The binder covers a surface made mostly of loops on a metallo-beta-lactamase domain-containing protein, where a cluster of histidines is bordered by nonpolar and charged side chains. In the starting model it also lies against the target's N-terminal segment.

Target sequence: MATARPASTKRHLNSNLRGSARPDYLEFAMPNHIVQVGDVELISLNDNLPLRSPFVAFPHTTMEQWQEYPELMADHENGKHRWGSLAVRSSGKLIIVDTGMQGEGCYLLEDMKAKGIDREAVDLVVFTHVHPDHVGWNYTDGKPNFPNARFLVPQKDWDYWTQPDVINTVEYVVPQVLPLKEDGVMDLMDGEYQITPELQSYPTPGHTPGHNSIRVTSKGKHAFILGDVAHSPIQAHYTDWCPEFDIDPDTARVTRHAVMDLLEAEGTLVSAGHFPDPGFGRFVRGEERRYWQGI

Starting design, an 87-residue helical minibinder: MEELLKELKKFLERHGEEVNEDNEEVAKAIYEYFENKPIKFAIMFLHSLTKEEFEELVEAVEEGDEEYLKELIEYYYKLYKNEFLYS

This is the structural model for those sequences.
């Protein structure tokens, strides 16, 4: 959607310099975007790789703290950010976990095509939660982008966002989520919901009321699709930090500590949609602190 | 307002600037634009602006063009709101 720029009584000097990094690798497959977990295949997808001040999400932090992790920074002002999602092949199903933002510079459907994923072959779309960067490609101009899929929506997020005094405080629920019910393609997930024999939802509330992660188990191998329990690898160190996006930050903080403790103790492979591309890694204990070890 | 001014100082320092009357007036205009929303959204909006975008708001203050300042704040809010309100 284009917004008309207002006219000045004085000539502008400003240009819109918001950065976005789209990988120029469409002709070269990146080997690290695919991970096998027993019989389950995880395929990392990118919707956008924007450059953004870390203080948007974490205003009460310091640049000195962010500079401890220079690999998370693009320059002295902007952090590297990722709007990512995941394709999963499990038990003969093609599954998409979260559907990106569909904002300016976003390219999820192109990334799927470049990685050999036919959006018409998608059997299930599973949402970790209902936020604009996780449900944003469900429809374009009122037409479904995953025409043969059923959609699994967290029950407590459906209940929260469809409340009469909540639904109109945001602009994405009406065009991207409500039509799923009207079209008869929506199922609600509650508790530990069995998605496939190998994929089970795992409630991780706080970021939203119905936020859930997904446990993957196949042939004795395990992975954890994190969702937004954390938004940056820096939270492995600063696990108390809540981004300003959290609906219930106190609950989210408890959830984040519990999940990170669990994943560290088990050594579980993690897929994290906001972590640096491709978003696969593990939480590990170093000499002084927990940290994210990307694959 | 006190929280927004604290964050303004942080924003300016990383751009090599100090608080002055004009950029404080920009922060007040942002505060007023978000008066019906939680203060965190004003703070997130401030941090979402580039140095150049913020300087454009300051120029509007320097010229005394209050209507243009409000229009620019609304323009940048509408342009970027989906990127900073929820994720």
């Amino acid at each position: 959607m284009a917004t008309a720029r207002p006219a000045s009584t004085k000539r502008h000097l400003n240009s819109n310099l918001r950065g976005s990094a789209r990988p120029d690798y469409l002709e070269f497959a990146m080997p690290n975007h695919i991970v096998q977990v027993g019989d389950v295949e995880l395929i990392s997808l990118n919707d956008n790789l924007p450059l953004r001040s870390p203080f948007v999400a974490f205003p009460h932090t310091t640049m000195e703290q962010w500079q401890e992790y220079p690999e998370l920074m693009a320059d002295h002002e902007n952090g590297k950010h990722r709007w990512g999602s995941l394709a999963v092949r499990s038990s003969g199903k093609l599954i998409i976990v979260d559907t990106g933002m569909q904002g300016e510079g976003c390219y999820l459907l192109e990334d799927m095509k470049a990685k050999g994923i036919d959006r018409e072959a998608v059997d299930l779309v599973v949402f970790t939660h209902v936020h604009p960067d996780h449900v944003g490609w469900n429809y374009t101009d009122g037409k479904p982008n995953f025409p043969n899929a059923r959609f699994l929506v967290p029950q407590k997020d459906w209940d929260y966002w469809t409340q009469p005094d909540v639904i109109n405080t945001v602009e994405y629920v009406v065009p991207q989520v409500l039509p799923l019910k009207e079209d008869g393609v929506m199922d609600l997930m509650d508790g530990e919901y069995q998605i496939t024999p190998e994929l089970q939802s795992y409630p991780t509330p706080g970021h939203t009321p119905g936020h859930n992660s997904i446990r993957v188990t196949s042939k004795g191998k395990h992975a954890f699709i994190l969702g937004d329990v954390a938004h940056s690898p820096i939270q492995a160190h600063y696990t108390d930090w809540c981004p300003e996006f959290d609906i219930d930050p106190d609950t989210a903080r408890v959830t984040r500590h519990a999940v990170m403790d669990l994943l560290e103790a088990e050594g579980t492979l993690v897929s994290a949609g906001h972590f640096p591309d491709p978003g696969f890694g593990r939480f590990v204990r170093g000499e002084e602190r927990r940290y994210w070890q990307g694959i | 307002m006190e929280e927004l001014l604290k964050e303004l100082k942080k924003f300016l320092e990383r751009h090599g600037e100090e608080v002055n009357e004009d950029n404080e007036e920009v922060a007040k205009a942002i505060y007023e634009y978000f008066e019906n929303k939680p203060i965190k959204f004003a703070i997130m909006f401030l941090h979402s602006l580039t140095k150049e975008e913020f300087e454009e708001l300051v120029e509007a203050v320097e010229e005394g063009d209050e209507e243009y300042l409000k229009e620019l704040i609304e323009y940048y809010y509408k342009l970027y709101k989906n990127e900073f309100l929820y994720s």

Binder helices 1 and 3 meet target Phe55 and Pro59, with helix 3 also reaching target Glu244 and Phe245. Helix 5 meets target Arg52 and Trp83, and the binder's tail extends to target His131, His207 and His231. Structures and outcomes are both computed rather than measured, with each verdict on binding based on how a predicted interface scores. Each variant is made from the best design so far, called the parent, and compared with it.

## Variant 1

The pair p.Ser48Ala + p.Lys51Phe scores above the starting design. In helix 3, binder Ser48 makes a backbone hydrogen bond to target Arg18, whereas Ala48 only grazes target Val56. Binder position 51, in helix 4, has no lasting contact as either lysine or phenylalanine. The contacts do not explain the gain; alanine's preference for helices may contribute, but neither swap is tested alone. Both are carried forward.

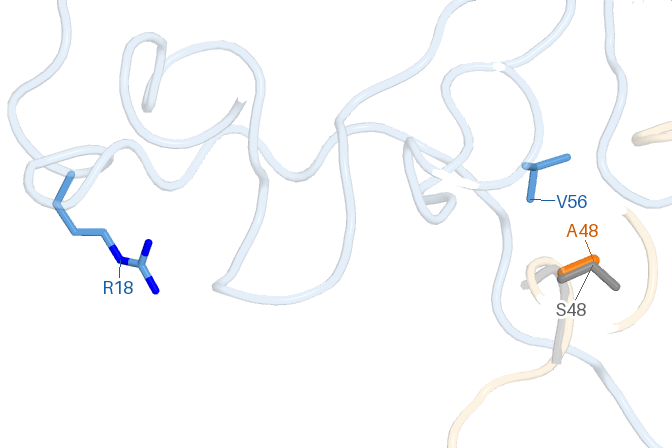
The p.Ser48Ala swap, with the old side chain in gray, the new one in orange, and target Arg18 and Val56 in blue. In every panel, a dashed line is a polar contact in that particular model; only those that persist from model to model count as bonds in the text.

## Variant 2

With p.Glu7Gln, the design scores above the parent. Binder Glu7, in helix 1, only brushes target Pro59 and His60, while Gln7 rests against Pro59 and hydrogen-bonds to its backbone. An amide can donate a hydrogen bond to a backbone carbonyl, which a charged carboxylate cannot, and this plausibly explains the gain. Packing also appears between binder Lys10 and target Phe55, and between binder Glu83 and target Arg52. Gln7 is kept.

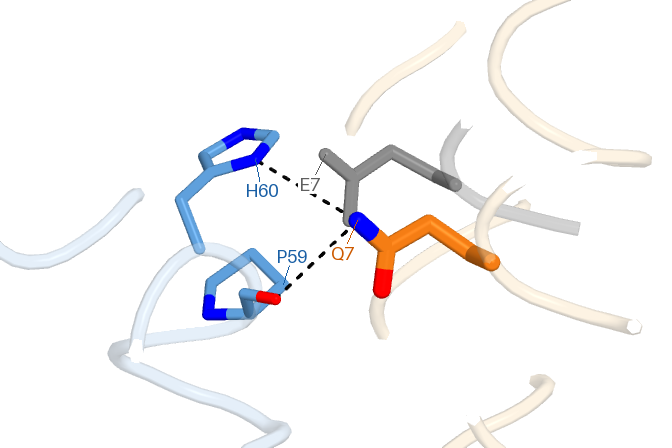
The p.Glu7Gln swap beside target Pro59 and His60.

## Variant 3

The combination p.Gln7Lys + p.Glu53Arg scores below the parent. Binder Lys7 keeps glutamine's packing and hydrogen bond with target Pro59, while arginine at binder position 53, in helix 4, gives up glutamate's faint contact with target Asn16 and Arg18. The binder shifts: its His47 gains a hydrogen bond to the target Phe55 backbone, but its Lys10 loses packing with Phe55 and bonds to the target backbone at Pro59 and Thr61. These losses may explain the drop, although either swap could be responsible. Neither is kept.

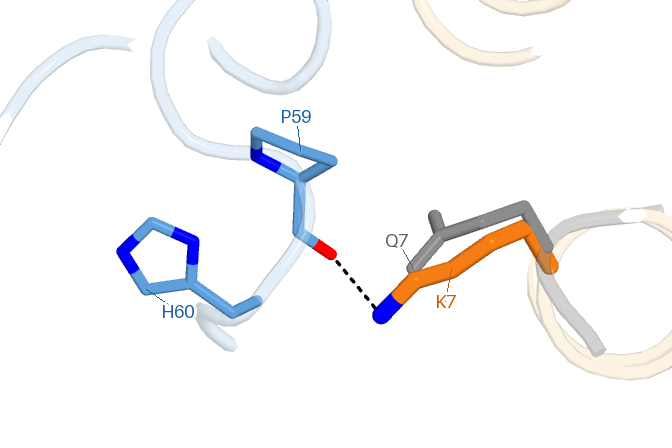
The p.Gln7Lys swap beside target Pro59 and His60.

## Variant 4

The design carrying p.Tyr76Arg + p.Glu83Thr scores about level with the parent. Both swaps lie in helix 5. Binder Thr83 replaces glutamate's salt bridge to target Arg52 with hydrogen bonds and still lies against target Trp83. Binder Arg76 lacks tyrosine's marginal contacts with target Arg5 and Asn14, and binder Glu56 and Tyr75 also lose contacts with that N-terminal segment. The parent stands.

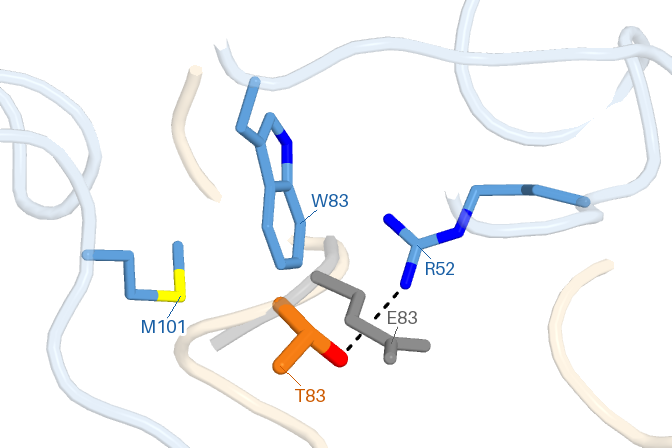
The p.Glu83Thr swap with target Arg52, Trp83 and Met101.

## Variant 5

Introducing p.Asn82Pro + p.Glu83Leu leaves the score essentially unchanged. Binder Leu83 gives up the salt bridge but sets its nonpolar side chain against target Pro50 and Trp83, with a backbone hydrogen bond to target Arg52. Next to it, binder Pro82 only skims target Trp83 and Met101, whereas asparagine packs against Met101. Proline can strain a helix, so a cost there might mask a benefit from leucine. The pair is not adopted.

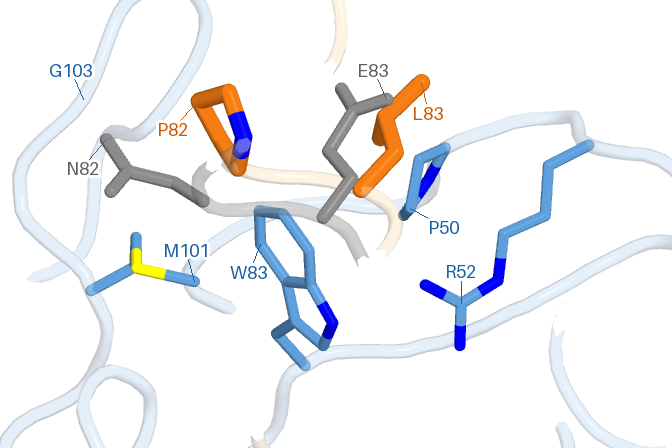
The p.Asn82Pro + p.Glu83Leu swaps with target Pro50, Arg52, Trp83 and Met101.

## Variant 6

The pair p.His15Arg + p.Tyr76Phe scores on a par with the parent. In helix 1, binder His15 packs against and hydrogen-bonds to target Glu77, but Arg15 finds no stable partner despite its complementary charge. Binder Phe76, like tyrosine, only grazes target Arg5. The histidine's hydrogen bond appears dispensable, and the parent is retained.

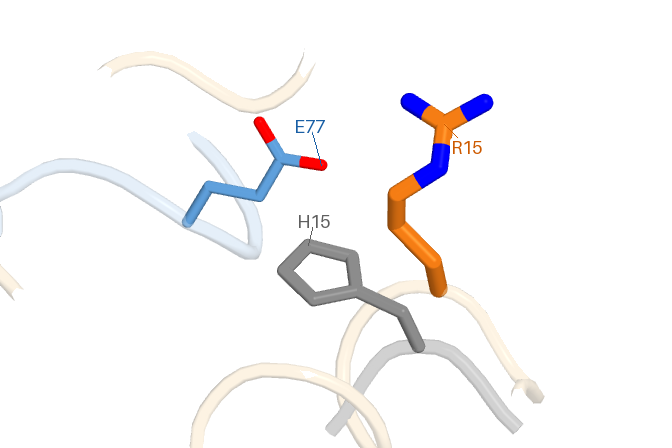
The p.His15Arg swap with target Glu77.

## Variant 7

With p.Glu59Val + p.Glu83Ser, the design scores much like the parent. Binder Val59, in helix 4, loses glutamate's slight contact with target Arg11. Binder Ser83 stays against target Trp83 and makes a backbone hydrogen bond to target Arg52, again suggesting that the salt bridge is not required. Packing lapses between binder Asn82 and target Met101, and between binder Tyr86 and target Ile247. Both swaps are set aside.

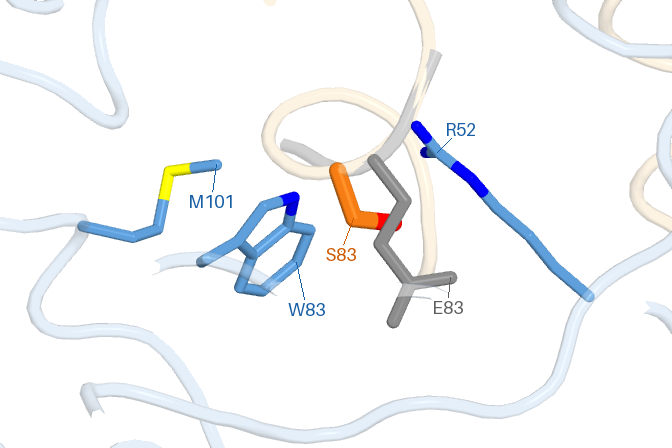
The p.Glu83Ser swap with target Arg52, Trp83 and Met101.

## Variant 8

The swaps p.Glu59Asp + p.Phe84Leu make no clear difference to the score. Each preserves its chemical class and its glancing contacts: binder Asp59 with target Arg11, and binder Leu84, in helix 5, with target Val56 and Phe245. The aromatic ring at binder position 84 therefore seems to add little over leucine. The parent is unchanged.

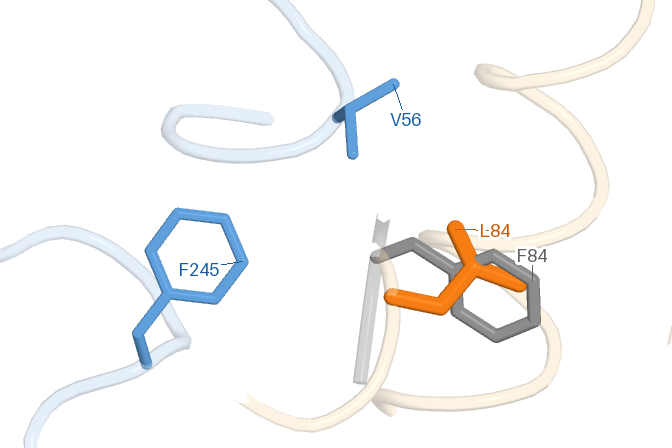
The p.Phe84Leu swap with target Val56 and Phe245.

## Variant 9

On its own, p.Ser87Gln scores about even with the parent. The binder's last residue keeps its backbone hydrogen bonds to target His131, His207 and His231 and its packing with target Phe245. The longer side chain trades serine's hydrogen bond to target Asp133 for bonds to target Arg52 and Trp83, while lying against Trp83 and Asp133. The exchange may simply balance out, and the parent stays.

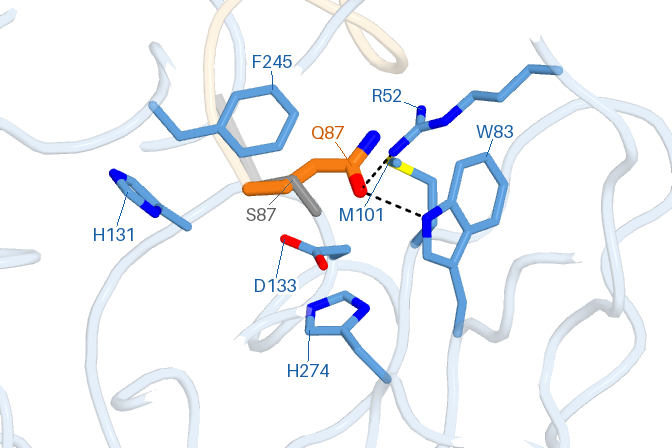
The p.Ser87Gln swap among target Arg52, Trp83, His131, Asp133 and Phe245.

## Variant 10

The combination p.Glu63Gln + p.Ser87Asn roughly matches the parent's score. Binder Asn87 preserves the backbone bonds to the target histidines and hydrogen-bonds to target Trp83 in place of Asp133. Unlike glutamine, this shorter amide makes no bond to target Arg52. In helix 4, binder Gln63 loses glutamate's tenuous contacts with target Lys10 and Arg11. Neither swap is carried forward.

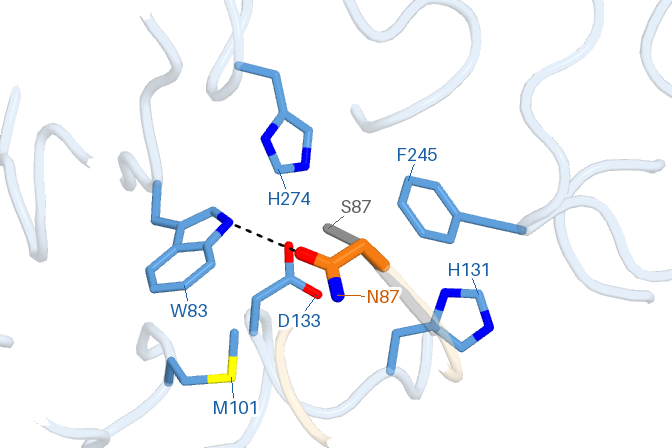
The p.Ser87Asn swap among target Trp83, His131, Asp133 and Phe245.

## Variant 11

The single swap p.Met44Glu scores far below the parent. Binder Met44, in helix 3, nestles against target Val56, Glu244 and Phe245. Glutamate keeps only the contact with Glu244, bringing two negative charges close together. Repulsion and lost nonpolar packing probably both contribute to the large drop, and binder Asn82, Glu83 and Tyr86 lose some packing as well. Methionine is retained.

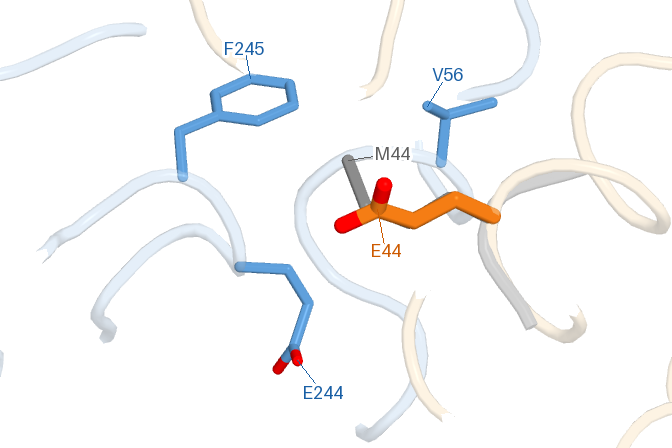
The p.Met44Glu swap with target Val56, Glu244 and Phe245.

## Variant 12

With p.Glu52Arg + p.Leu79Ile, the score stays near the parent's. Binder Arg52, in helix 4, loses glutamate's light touch on target Asn14, and binder position 79, in helix 5, has no persistent contact before or after. Binder Glu56 loses its salt bridge to target Arg5, and binder Tyr75 its packing with target Ala4 and Arg5, suggesting that this N-terminal segment contributes little. The parent stands.

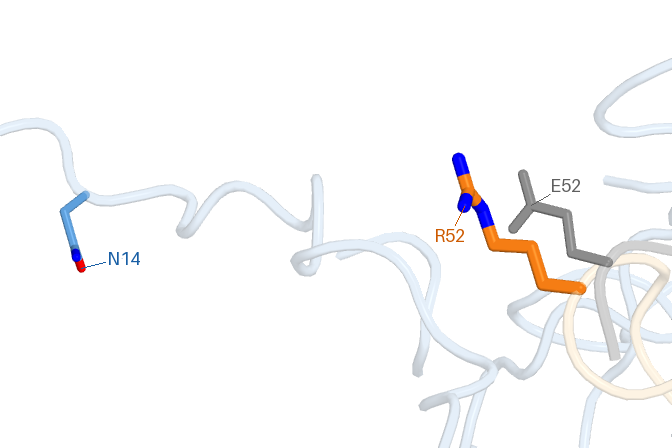
The p.Glu52Arg swap with target Asn14.

## Variant 13

The pair p.Glu83Leu + p.Ser87Gln scores above the parent. Binder Leu83 replaces the salt bridge with packing against target Pro50, Arg52 and Trp83 and a backbone hydrogen bond to Arg52. Binder Gln87 keeps the backbone bonds to the histidine cluster and hydrogen-bonds to target Arg52, His81 and Trp83. The binder shifts, shedding contacts with target Ala4 and Arg5 and the one between its Lys10 and target Phe55.

Gln87 alone and Leu83 alongside Pro82 each leave the score level, so the two may cooperate around their shared target partners. Leucine is never tested alone, however, and might supply the gain by itself. Both swaps enter the new parent.

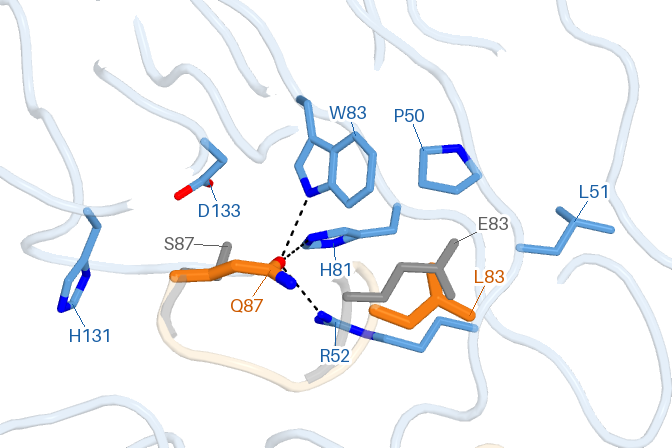
The p.Glu83Leu + p.Ser87Gln swaps with target Pro50, Arg52, His81, Trp83, His131 and Asp133.

## Variant 14

The design carrying p.Tyr75Trp + p.Tyr86Gly scores about level with the parent. In the tail, binder Tyr86 lies against target His131, Trp161, Val170 and Ile247, and glycine leaves only faint contacts. In helix 5, binder Trp75 settles onto target Ala4, Arg5 and Pro6, whereas the parent's tyrosine has no firm contact. The gain may offset the loss, or both sites may matter little. Neither swap is kept.

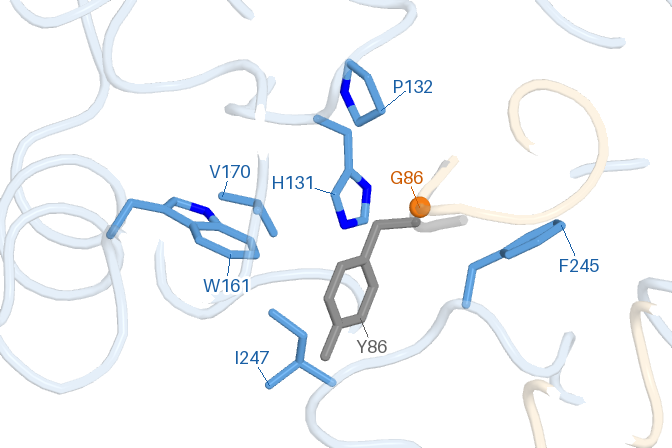
The p.Tyr86Gly swap with target His131, Pro132, Trp161, Val170, Phe245 and Ile247.

## Variant 15

With p.His47Arg + p.Leu79Val, the design scores below the parent. Binder Arg47, in helix 3, keeps histidine's packing with target Phe55 and Val56, reaches target Pro59 and forms a salt bridge with target Glu244. Binder Val79 gains contact with target Thr3 and Leu17. However, binder Gln7 and Lys10 lose their hydrogen bonds to the target Pro59 backbone, and Gln7 its packing there. The long arginine may displace them, although the swaps are not tested separately. Both are discarded.

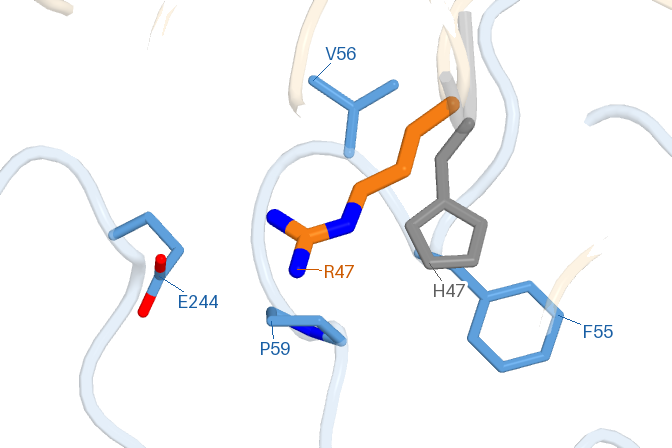
The p.His47Arg swap with target Phe55, Val56, Pro59 and Glu244.

## The resulting design

The best design is variant 13, which carries p.Glu7Gln + p.Ser48Ala + p.Lys51Phe + p.Glu83Leu + p.Ser87Gln. It scores far above the start, and its interface is predicted with confidence.

Final sequence: MEELLKQLKKFLERHGEEVNEDNEEVAKAIYEYFENKPIKFAIMFLHALTFEEFEELVEAVEEGDEEYLKELIEYYYKLYKNLFLYQ

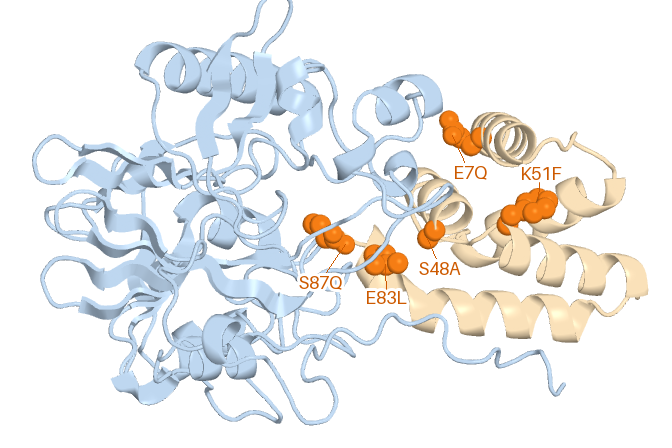
The final complex, with the target in pale blue, the binder in pale orange, and side chains that differ from the start as orange spheres.

The predictions favor a nonpolar side chain such as methionine at binder position 44, against target Val56 and Phe245. They favor a hydrogen-bond donor, glutamine, at binder position 7, which joins binder Lys10 in holding the target Pro59 backbone, while binder His47 covers target Phe55 and Val56. Around target Arg52 and Trp83, the preferred pairing is a nonpolar leucine at binder position 83 and a long amide, glutamine, at 87, whose backbone meets the histidine cluster. Binder Ala48 and Phe51 are favored together, for unclear reasons.

Contacts with the target's N-terminal segment and the salt bridge to target Arg52 appear optional. The changes to avoid, according to the predictions, are those that cost helix 1 its hydrogen bonds around target Pro59 and, above all, a negative charge at binder position 44 beside target Glu244.